Changing a nanobody against a DUF2283 protein

The starting design is a nanobody modelled against the strands and neighboring loops of a DUF2283 domain-containing protein from Bacteria candidate phyla.

Target sequence: MKITYDKKVDAMYIKLNDKKPYHITKKVTDNVLVDYSKDGKVVGLEVLDASRNVVLPTKKEKISVESL

Starting nanobody: QVQLQESGGGLVQPGGSLRLSCIASGRTSSIYTIGWFRQVPGKERTFVSGIRWEAGVTYYVNSVKGRFTISRDRAKNTVYLQMNSLKPEDTAVYYCAARLDYLSYDYWGQGTQVTVSS

A model of the two together, with the target as the first chain:
Amino acid sequence: MKITYDKKVDAMYIKLNDKKPYHITKKVTDNVLVDYSKDGKVVGLEVLDASRNVVLPTKKEKISVESL
Amino acid sequence: QVQLQESGGGLVQPGGSLRLSCIASGRTSSIYTIGWFRQVPGKERTFVSGIRWEAGVTYYVNSVKGRFTISRDRAKNTVYLQMNSLKPEDTAVYYCAARLDYLSYDYWGQGTQVTVSS
């Protein structure tokens, strides 16, 4: 999983699947786009106006993965 | 495997308008985003505006918001940059570029000169 932030346009991207090529985008809300592969799997998410809609990660921030 | 060709540059007075065009050819069905960049001699290319090819979502840097409008015509494989209220600081070579995924812009046009001066 790779998170990128483009400061110049204030957009965050989360790459969720690097094994499948992009095929189509669906706009879920005004500020959230979902990218799908041809077989319908989610390959990425884009958050627009990201500084006002999410807490932006820093380079030093750790990501936790927990089983419930 | 995507080729891009810009046109529409020129000399214009401050406050004037120009419309740039970027015609895409080759494997255009794979295009994710087309963007416009600009470069002043001795400096790096900088992003200006972009458009998602399929979704039509537009991106602008703050210095051009309200003055520049990006649009696309998918039937003609063309992206336009309408530049209004032009300022001398907009003088640059303008490039269109394409990426096939959210990563990097790998395909570039030749550039078109925009000069804003009295």
């Amino acid at each position: 999983m790779k998170i990128t932030y483009d400061k110049k346009v204030d957009a965050m991207y989360i790459k969720l699947n690097d094994k499948k090529p992009y095929h189509i985008t669906k706009k879920v809300t005004d500020n959230v786009l979902v990218d799908y592969s041809k077989d319908g799997k989610v390959v990425g998410l884009e958050v627009l106006d990201a500084s006002r809609n999410v807490v932006l990660p820093t380079k030093k921030e750790k990501i936790s993965v927990e089983s419930l | 495997q995507v080729q891009l060709q810009e046109s529409g540059g020129g000399l214009v007075q401050p406050g004037g308008s120009l419309r740039l065009s970027c015609i895409a050819s080759g494997r255009t069905s794979s295009i994710y985003t087309i963007g416009w960049f600009r470069q002043v001699p001795g400096k790096e290319r900088t992003f200006v505006s972009g458009i998602r090819w399929e979704a039509g979502v537009t991106y602008y840097v703050n210095s051009v918001k309200g003055r520049f409008t990006i649009s696309r015509d998918r039937a003609k494989n063309t992206v336009y940059l309408q530049m209004n209220s032009l300022k001398p600081e907009d003088t640059a070579v303008y490039y269109c570029a394409a990426r096939l995924d959210y990563l990097s812009y790998d395909y570039w046009g030749q550039g078109t000169q925009v000069t804003v001066s009295s």

Numbering is sequential along each chain, with no antibody scheme. In the binder's CDR2 loop, R52 forms salt bridges with target D35 and E46, while A55, V57 and Y59 rest on the surface nearby. Y32 in CDR1 meets target Y22 and D35, D101 and Y102 in CDR3 reach target K15 and Y13, and framework F47 covers target V9.

All structures and binding outcomes here are computed predictions, and none comes from an assay. Each variant is made from the template, the best design so far.

In CDR2, A55 lies against target T25 and V57 against target L33. What does A55Q/V57Y do? It is predicted to weaken binding. No reliable pose emerges, so crowding by the larger side chains is only a guess.

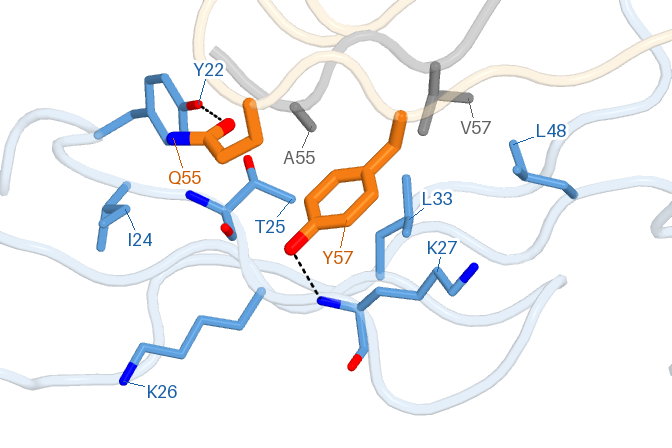
A55Q/V57Y is shown with old side chains in gray, new ones in orange and target residues, including T25, K27 and L33, in blue. Dashes in these pictures mark polar contacts in a single prediction; the discussion ignores those that don't recur across predictions.

R52 hydrogen-bonds to target T25 besides making its salt bridges, and L103 in CDR3 grazes target K2. How does R52F/L103E fare? Computed binding goes down. F52 lies against target T25, L33 and E46, while E103 finds no lasting partner. The likely cost is a neutral ring that cannot pair with the target's acids.

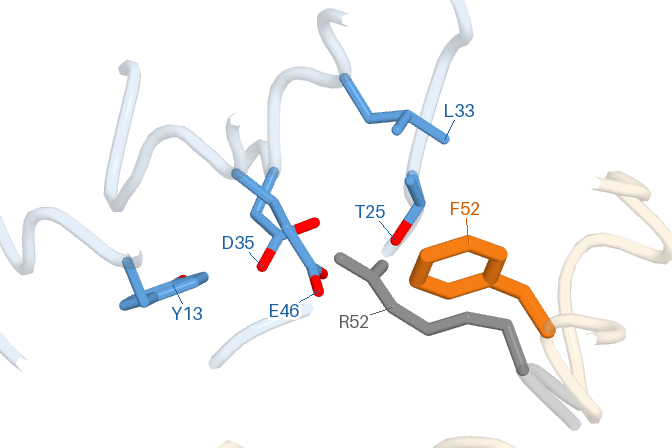
R52F is shown with target T25, L33, D35 and E46.

Y59 touches target V9, E46 and L48, hydrogen-bonding to the glutamate, and D101 pairs with target K15. What follows from Y59E/D101Q? The variant is strongly disfavored by the calculation and cannot be placed reliably. A new acid near target E46 may be repelled, and the lost ring and salt bridge could also matter.

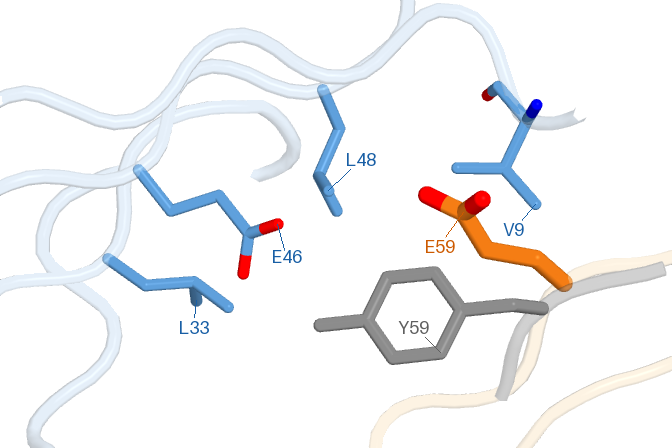
Y59E is shown with target V9, L33, E46 and L48.

What about Y59L/Y102V, which puts aliphatic side chains in place of that same tyrosine and the one against target Y13? It is predicted to bind more weakly. Its pose is uncertain, but the smaller groups may cover less of the target than the rings do.

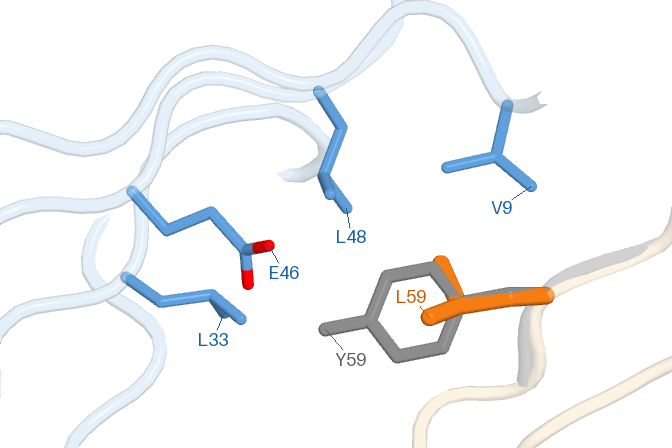
Y59L, laid onto the earlier design's pose, appears with target V9, L33, E46 and L48.

Y32 contacts target Y22 and hydrogen-bonds to target D35, while S104 in CDR3 has no regular partner. What does Y32F/S104K do? Computed binding goes up, and this becomes the template. F32 stays against target Y22, and K104 brushes target D6. The hydroxyl seems dispensable, and the lysine may add weak attraction, but their shares cannot be separated. In this model, Y59 rests on target L33 and L48, and R99 in CDR3 forms a salt bridge with target E46.

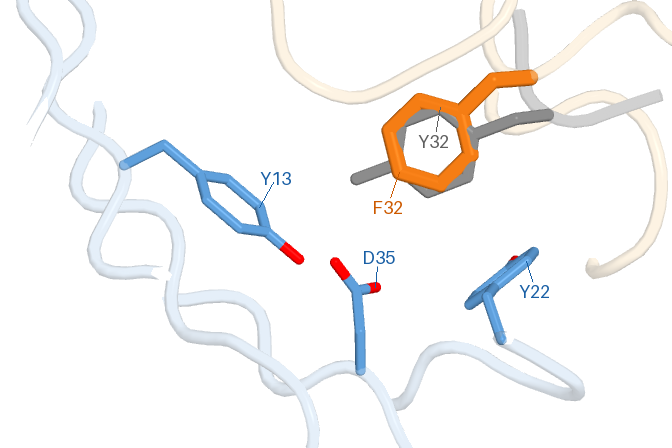
Y32F is shown with target Y13, Y22 and D35.

R52 still engages target T25, D35 and E46, and Y59 covers the target leucines. How does R52T/Y59W compare? It is far inferior by the score, with no dependable pose. Threonine lacks arginine's reach and charge, and tryptophan may be too bulky.

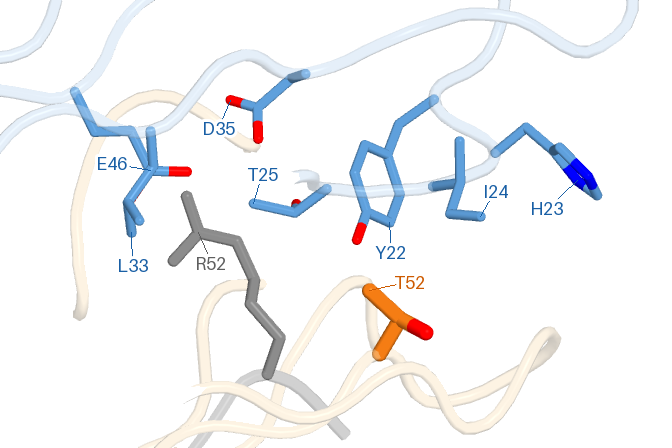
R52T is shown with target T25, L33, D35 and E46.

R52K/Y102M keeps a positive charge facing the target's acids and replaces a ring touching target T4, Y13 and K15. What happens? Computed binding falls sharply, and the placement is unresolved. Lysine may not reproduce arginine's flat, branched hydrogen-bonding group, though losing Y102 could also be responsible.

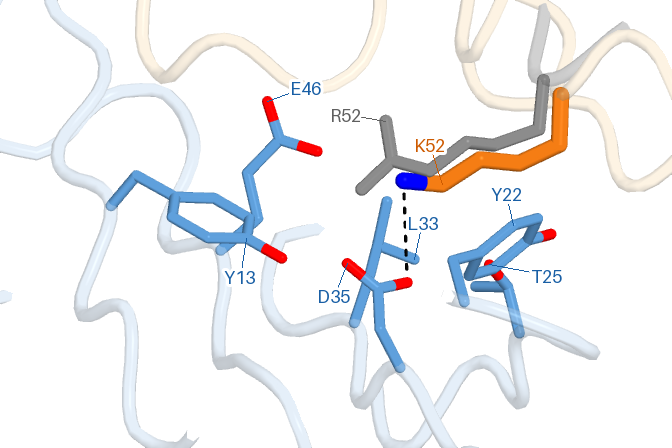
R52K is shown with target T25, D35 and E46.

With A55 against target T25 and R99 paired with target E46, what does A55H/R99K do? It is predicted to weaken binding greatly. H55 reaches target T25, K26 and K27, and V57 gains target L33, but K99 holds no lasting contact. The lost salt bridge may outweigh the added packing, or histidine may sit poorly beside the target lysines.

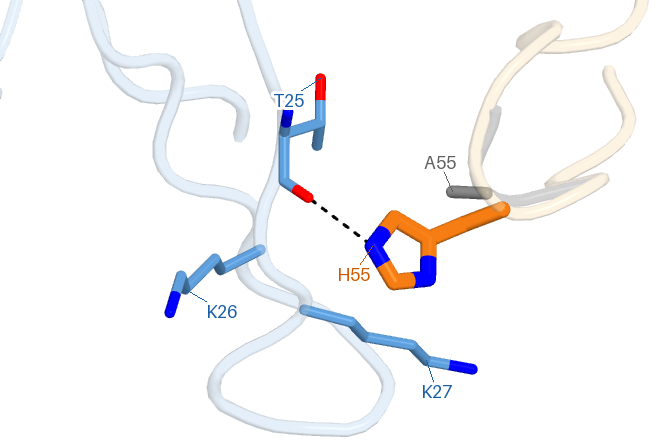
A55H appears with target T25, K26 and K27, with the old binder laid onto the new pose.

R52 and A55 both touch target T25, and the arginine also bridges target D35 and E46. How does R52N/A55V fare? The calculation strongly disfavors it and yields no trustworthy pose. Short, neutral asparagine probably leaves the acids unpaired, while branched valine may crowd its neighbors.

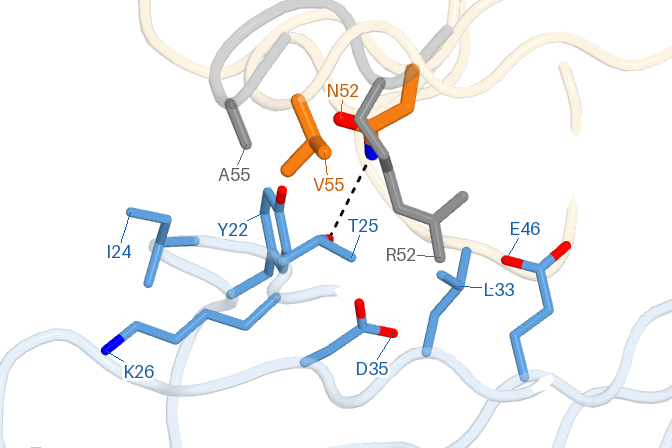
R52N/A55V is shown with target I24, T25, D35 and E46.

L103 and K104 only skim target T4 and D6, respectively. What comes of L103G/K104S? Computed binding is about unchanged, and the template stays. Neither new residue keeps a contact, and the binder shifts. F32 gains target Y13 and D35, and F47 gains target K8, while F37 loses target V9, and R52 and V57 lose packing against target T25. These gains and losses may roughly cancel.

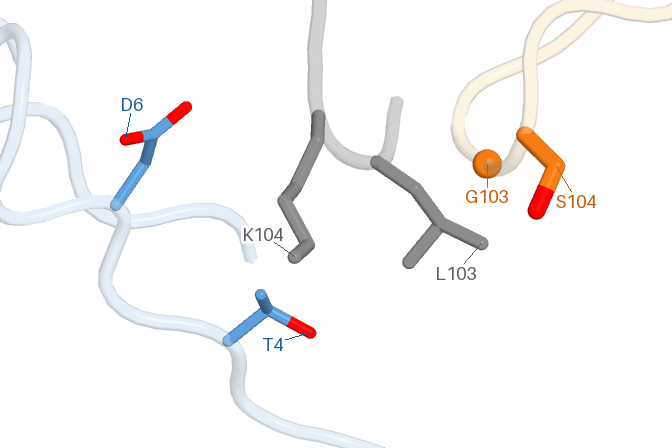
L103G/K104S is shown with target T4 and D6.

S29 in CDR1 has no stable contact, and T58 in CDR2 hydrogen-bonds through its backbone to target K27. What does S29L/T58D do? It is predicted to bind more tightly and becomes the template. D58 keeps the backbone bond and adds a salt bridge to the same lysine. F32 also gains target D35, and framework N62 hydrogen-bonds to target D49. Since L29 has no steady partner, the new charge pair is the likelier cause, though it is not tested alone.

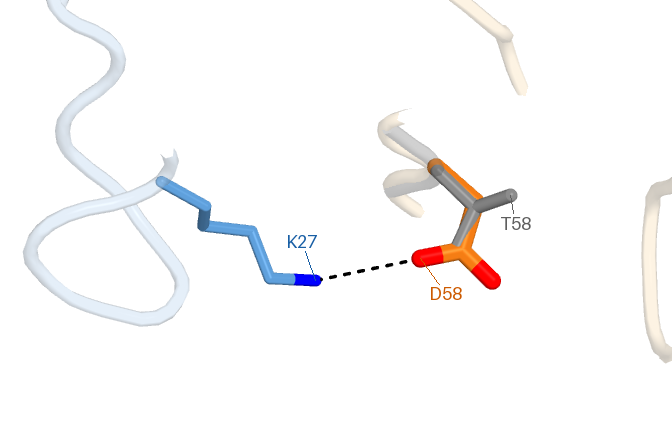
T58D is shown with target K27.

R52 pairs with target D35 and E46, and R99 shares that glutamate. What is the effect of R52I/R99G? Predicted binding is far weaker, and no convincing pose is found. Removing both arginines presumably leaves the acidic patch without countercharge.

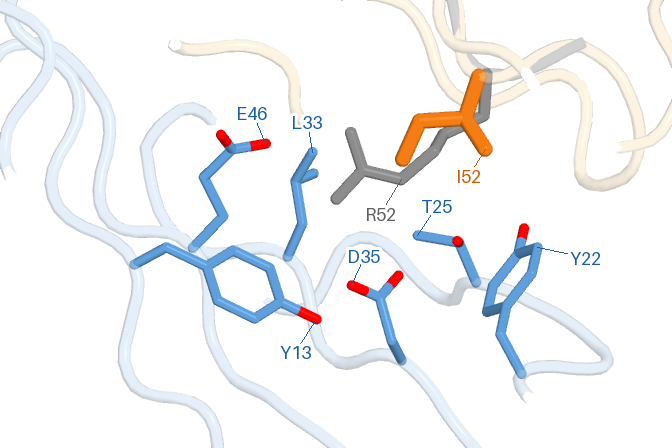
R52I, laid onto the earlier design's pose, appears with target T25, D35 and E46.

F32 lies against target Y22 and D35, and Y102 against target Y13 and K15. How does F32D/Y102W compare? It is much inferior by the score. D32 loses hold of the target, W102 touches target Y13, Y22 and D35 but leaves the lysine, and N62 loses its bond to target D49. An acid near target D35 is probably unwelcome, and the larger ring may not make up for F32.

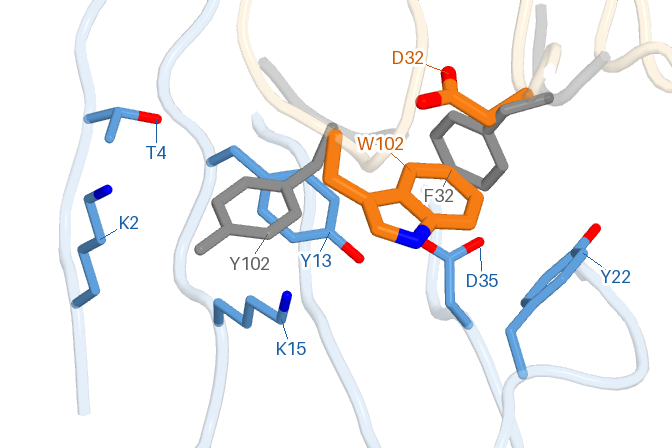
F32D/Y102W is shown with target Y13, K15, Y22 and D35.

What if F32Y/D58T restores the starting residues at the contact with target Y22 and D35 and at the salt bridge with target K27? Computed binding goes down. Y32 regains its hydrogen bond to target D35, but T58 keeps no contact. The binder shifts, so that V57 meets target L33 and Y59 reaches target V9 and E46, while F37 leaves target V9, and R52 and V57 lose packing against target T25. This supports keeping F32 and D58 together without showing which matters more.

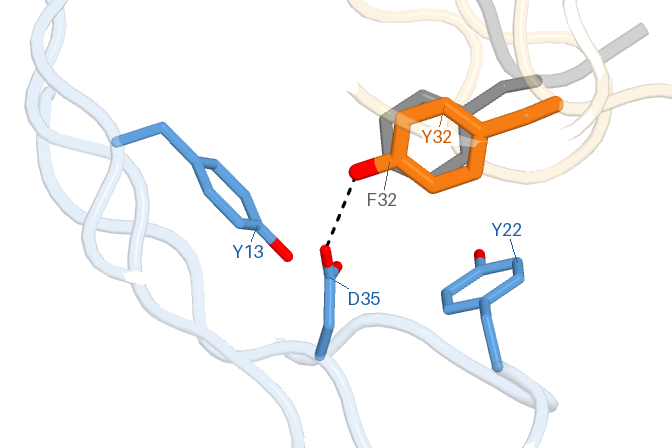
F32Y is shown with target Y13, Y22 and D35.

With R52 on the target's acids and Y59 on target L33 and L48, what does R52H/Y59V do? It is heavily disfavored by the calculation, and its pose is in doubt. Histidine is shorter than arginine and mostly neutral, and valine is small, so charge pairing and packing may both suffer.

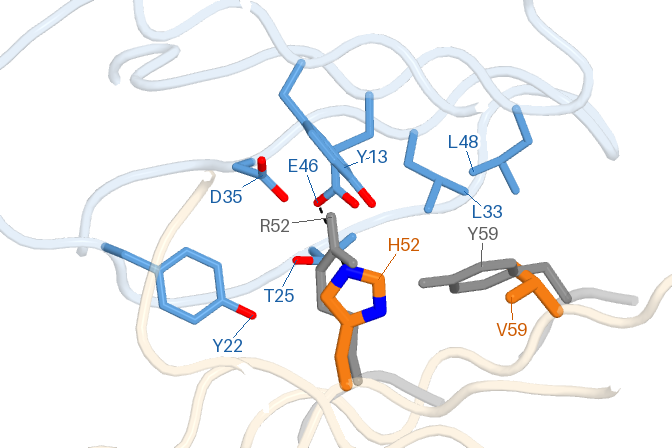
R52H/Y59V is shown with target L33, D35, E46 and L48.

D58I/Y59T replaces the acid paired with target K27 and the ring over target L33 and L48. What results? Computed binding drops steeply. I58 retains the backbone bond and T59 still touches the leucines, but the salt bridge is gone, as is the bond from N62 to target D49. Lost polar contacts and thinner packing may both contribute.

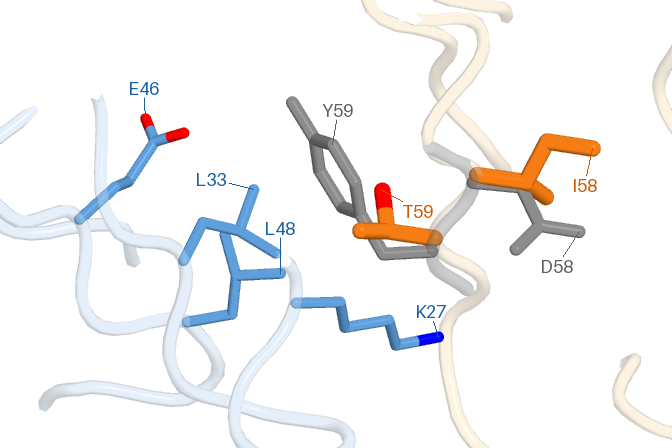
D58I/Y59T is shown with target K27, L33 and L48.

E54 in CDR2 lightly touches target Y22 and H23, and D106 in CDR3 has no consistent partner. How does E54K/D106G fare? It is predicted to strengthen binding and becomes the template. K54 lies along target H23 and hydrogen-bonds to its side chain and backbone, while G106 stays unengaged. The new bonds are a plausible cause, although removing negative charge may also help against a site rich in acids.

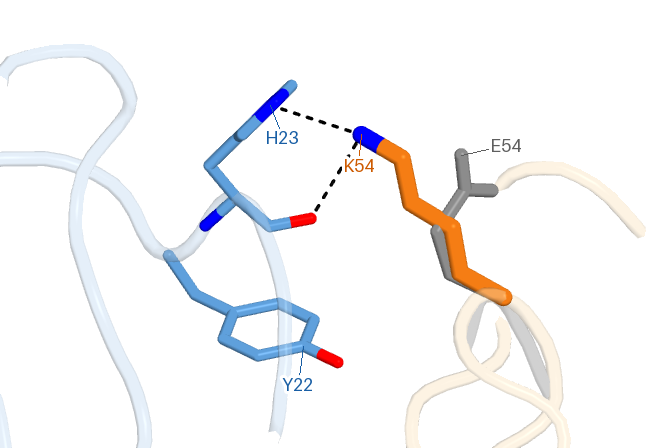
E54K is shown with target Y22 and H23.

This template is the best design overall. It carries S29L/Y32F/E54K/T58D/S104K/D106G, has a confidently modelled interface and is predicted to bind far more tightly than the start.

Final nanobody: QVQLQESGGGLVQPGGSLRLSCIASGRTLSIFTIGWFRQVPGKERTFVSGIRWKAGVDYYVNSVKGRFTISRDRAKNTVYLQMNSLKPEDTAVYYCAARLDYLKYGYWGQGTQVTVSS

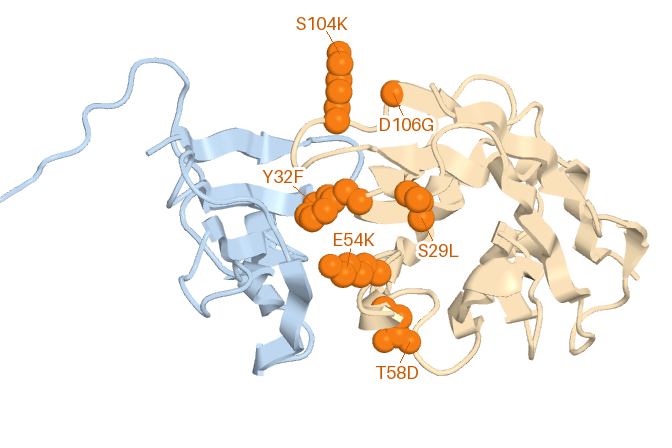
The whole final complex is shown with the target in pale blue, the binder in pale orange and side chains that differ from the start as orange spheres.

The predictions favor a binder that matches this target's charges locally. At the center are arginines, with R52 pairing with target D35 and E46, and R99 with target E46. Around them, the favored design has an acid at binder position 58 for target K27, a long hydrogen-bond donor at 54 for target H23, and N62 for target D49.

They also favor aromatic packing, with F32 against target Y22 and D35, Y59 over target L33 and L48, and Y102 against target Y13 and K15. Compact A55 and V57 fit beside target T25. Binder F37, F47 and Y105 surround target V9, though they are never varied, and binder positions 103 and 104 appear tolerant.

The calculation disfavors variants that replace either arginine, even with lysine, put acids at binder positions 32 or 59, exchange Y59 or Y102, or enlarge A55 or V57. Because every variant carries paired changes, these preferences are inferences, best supported at R52 and Y59, where many different replacements all accompany weaker predicted binding.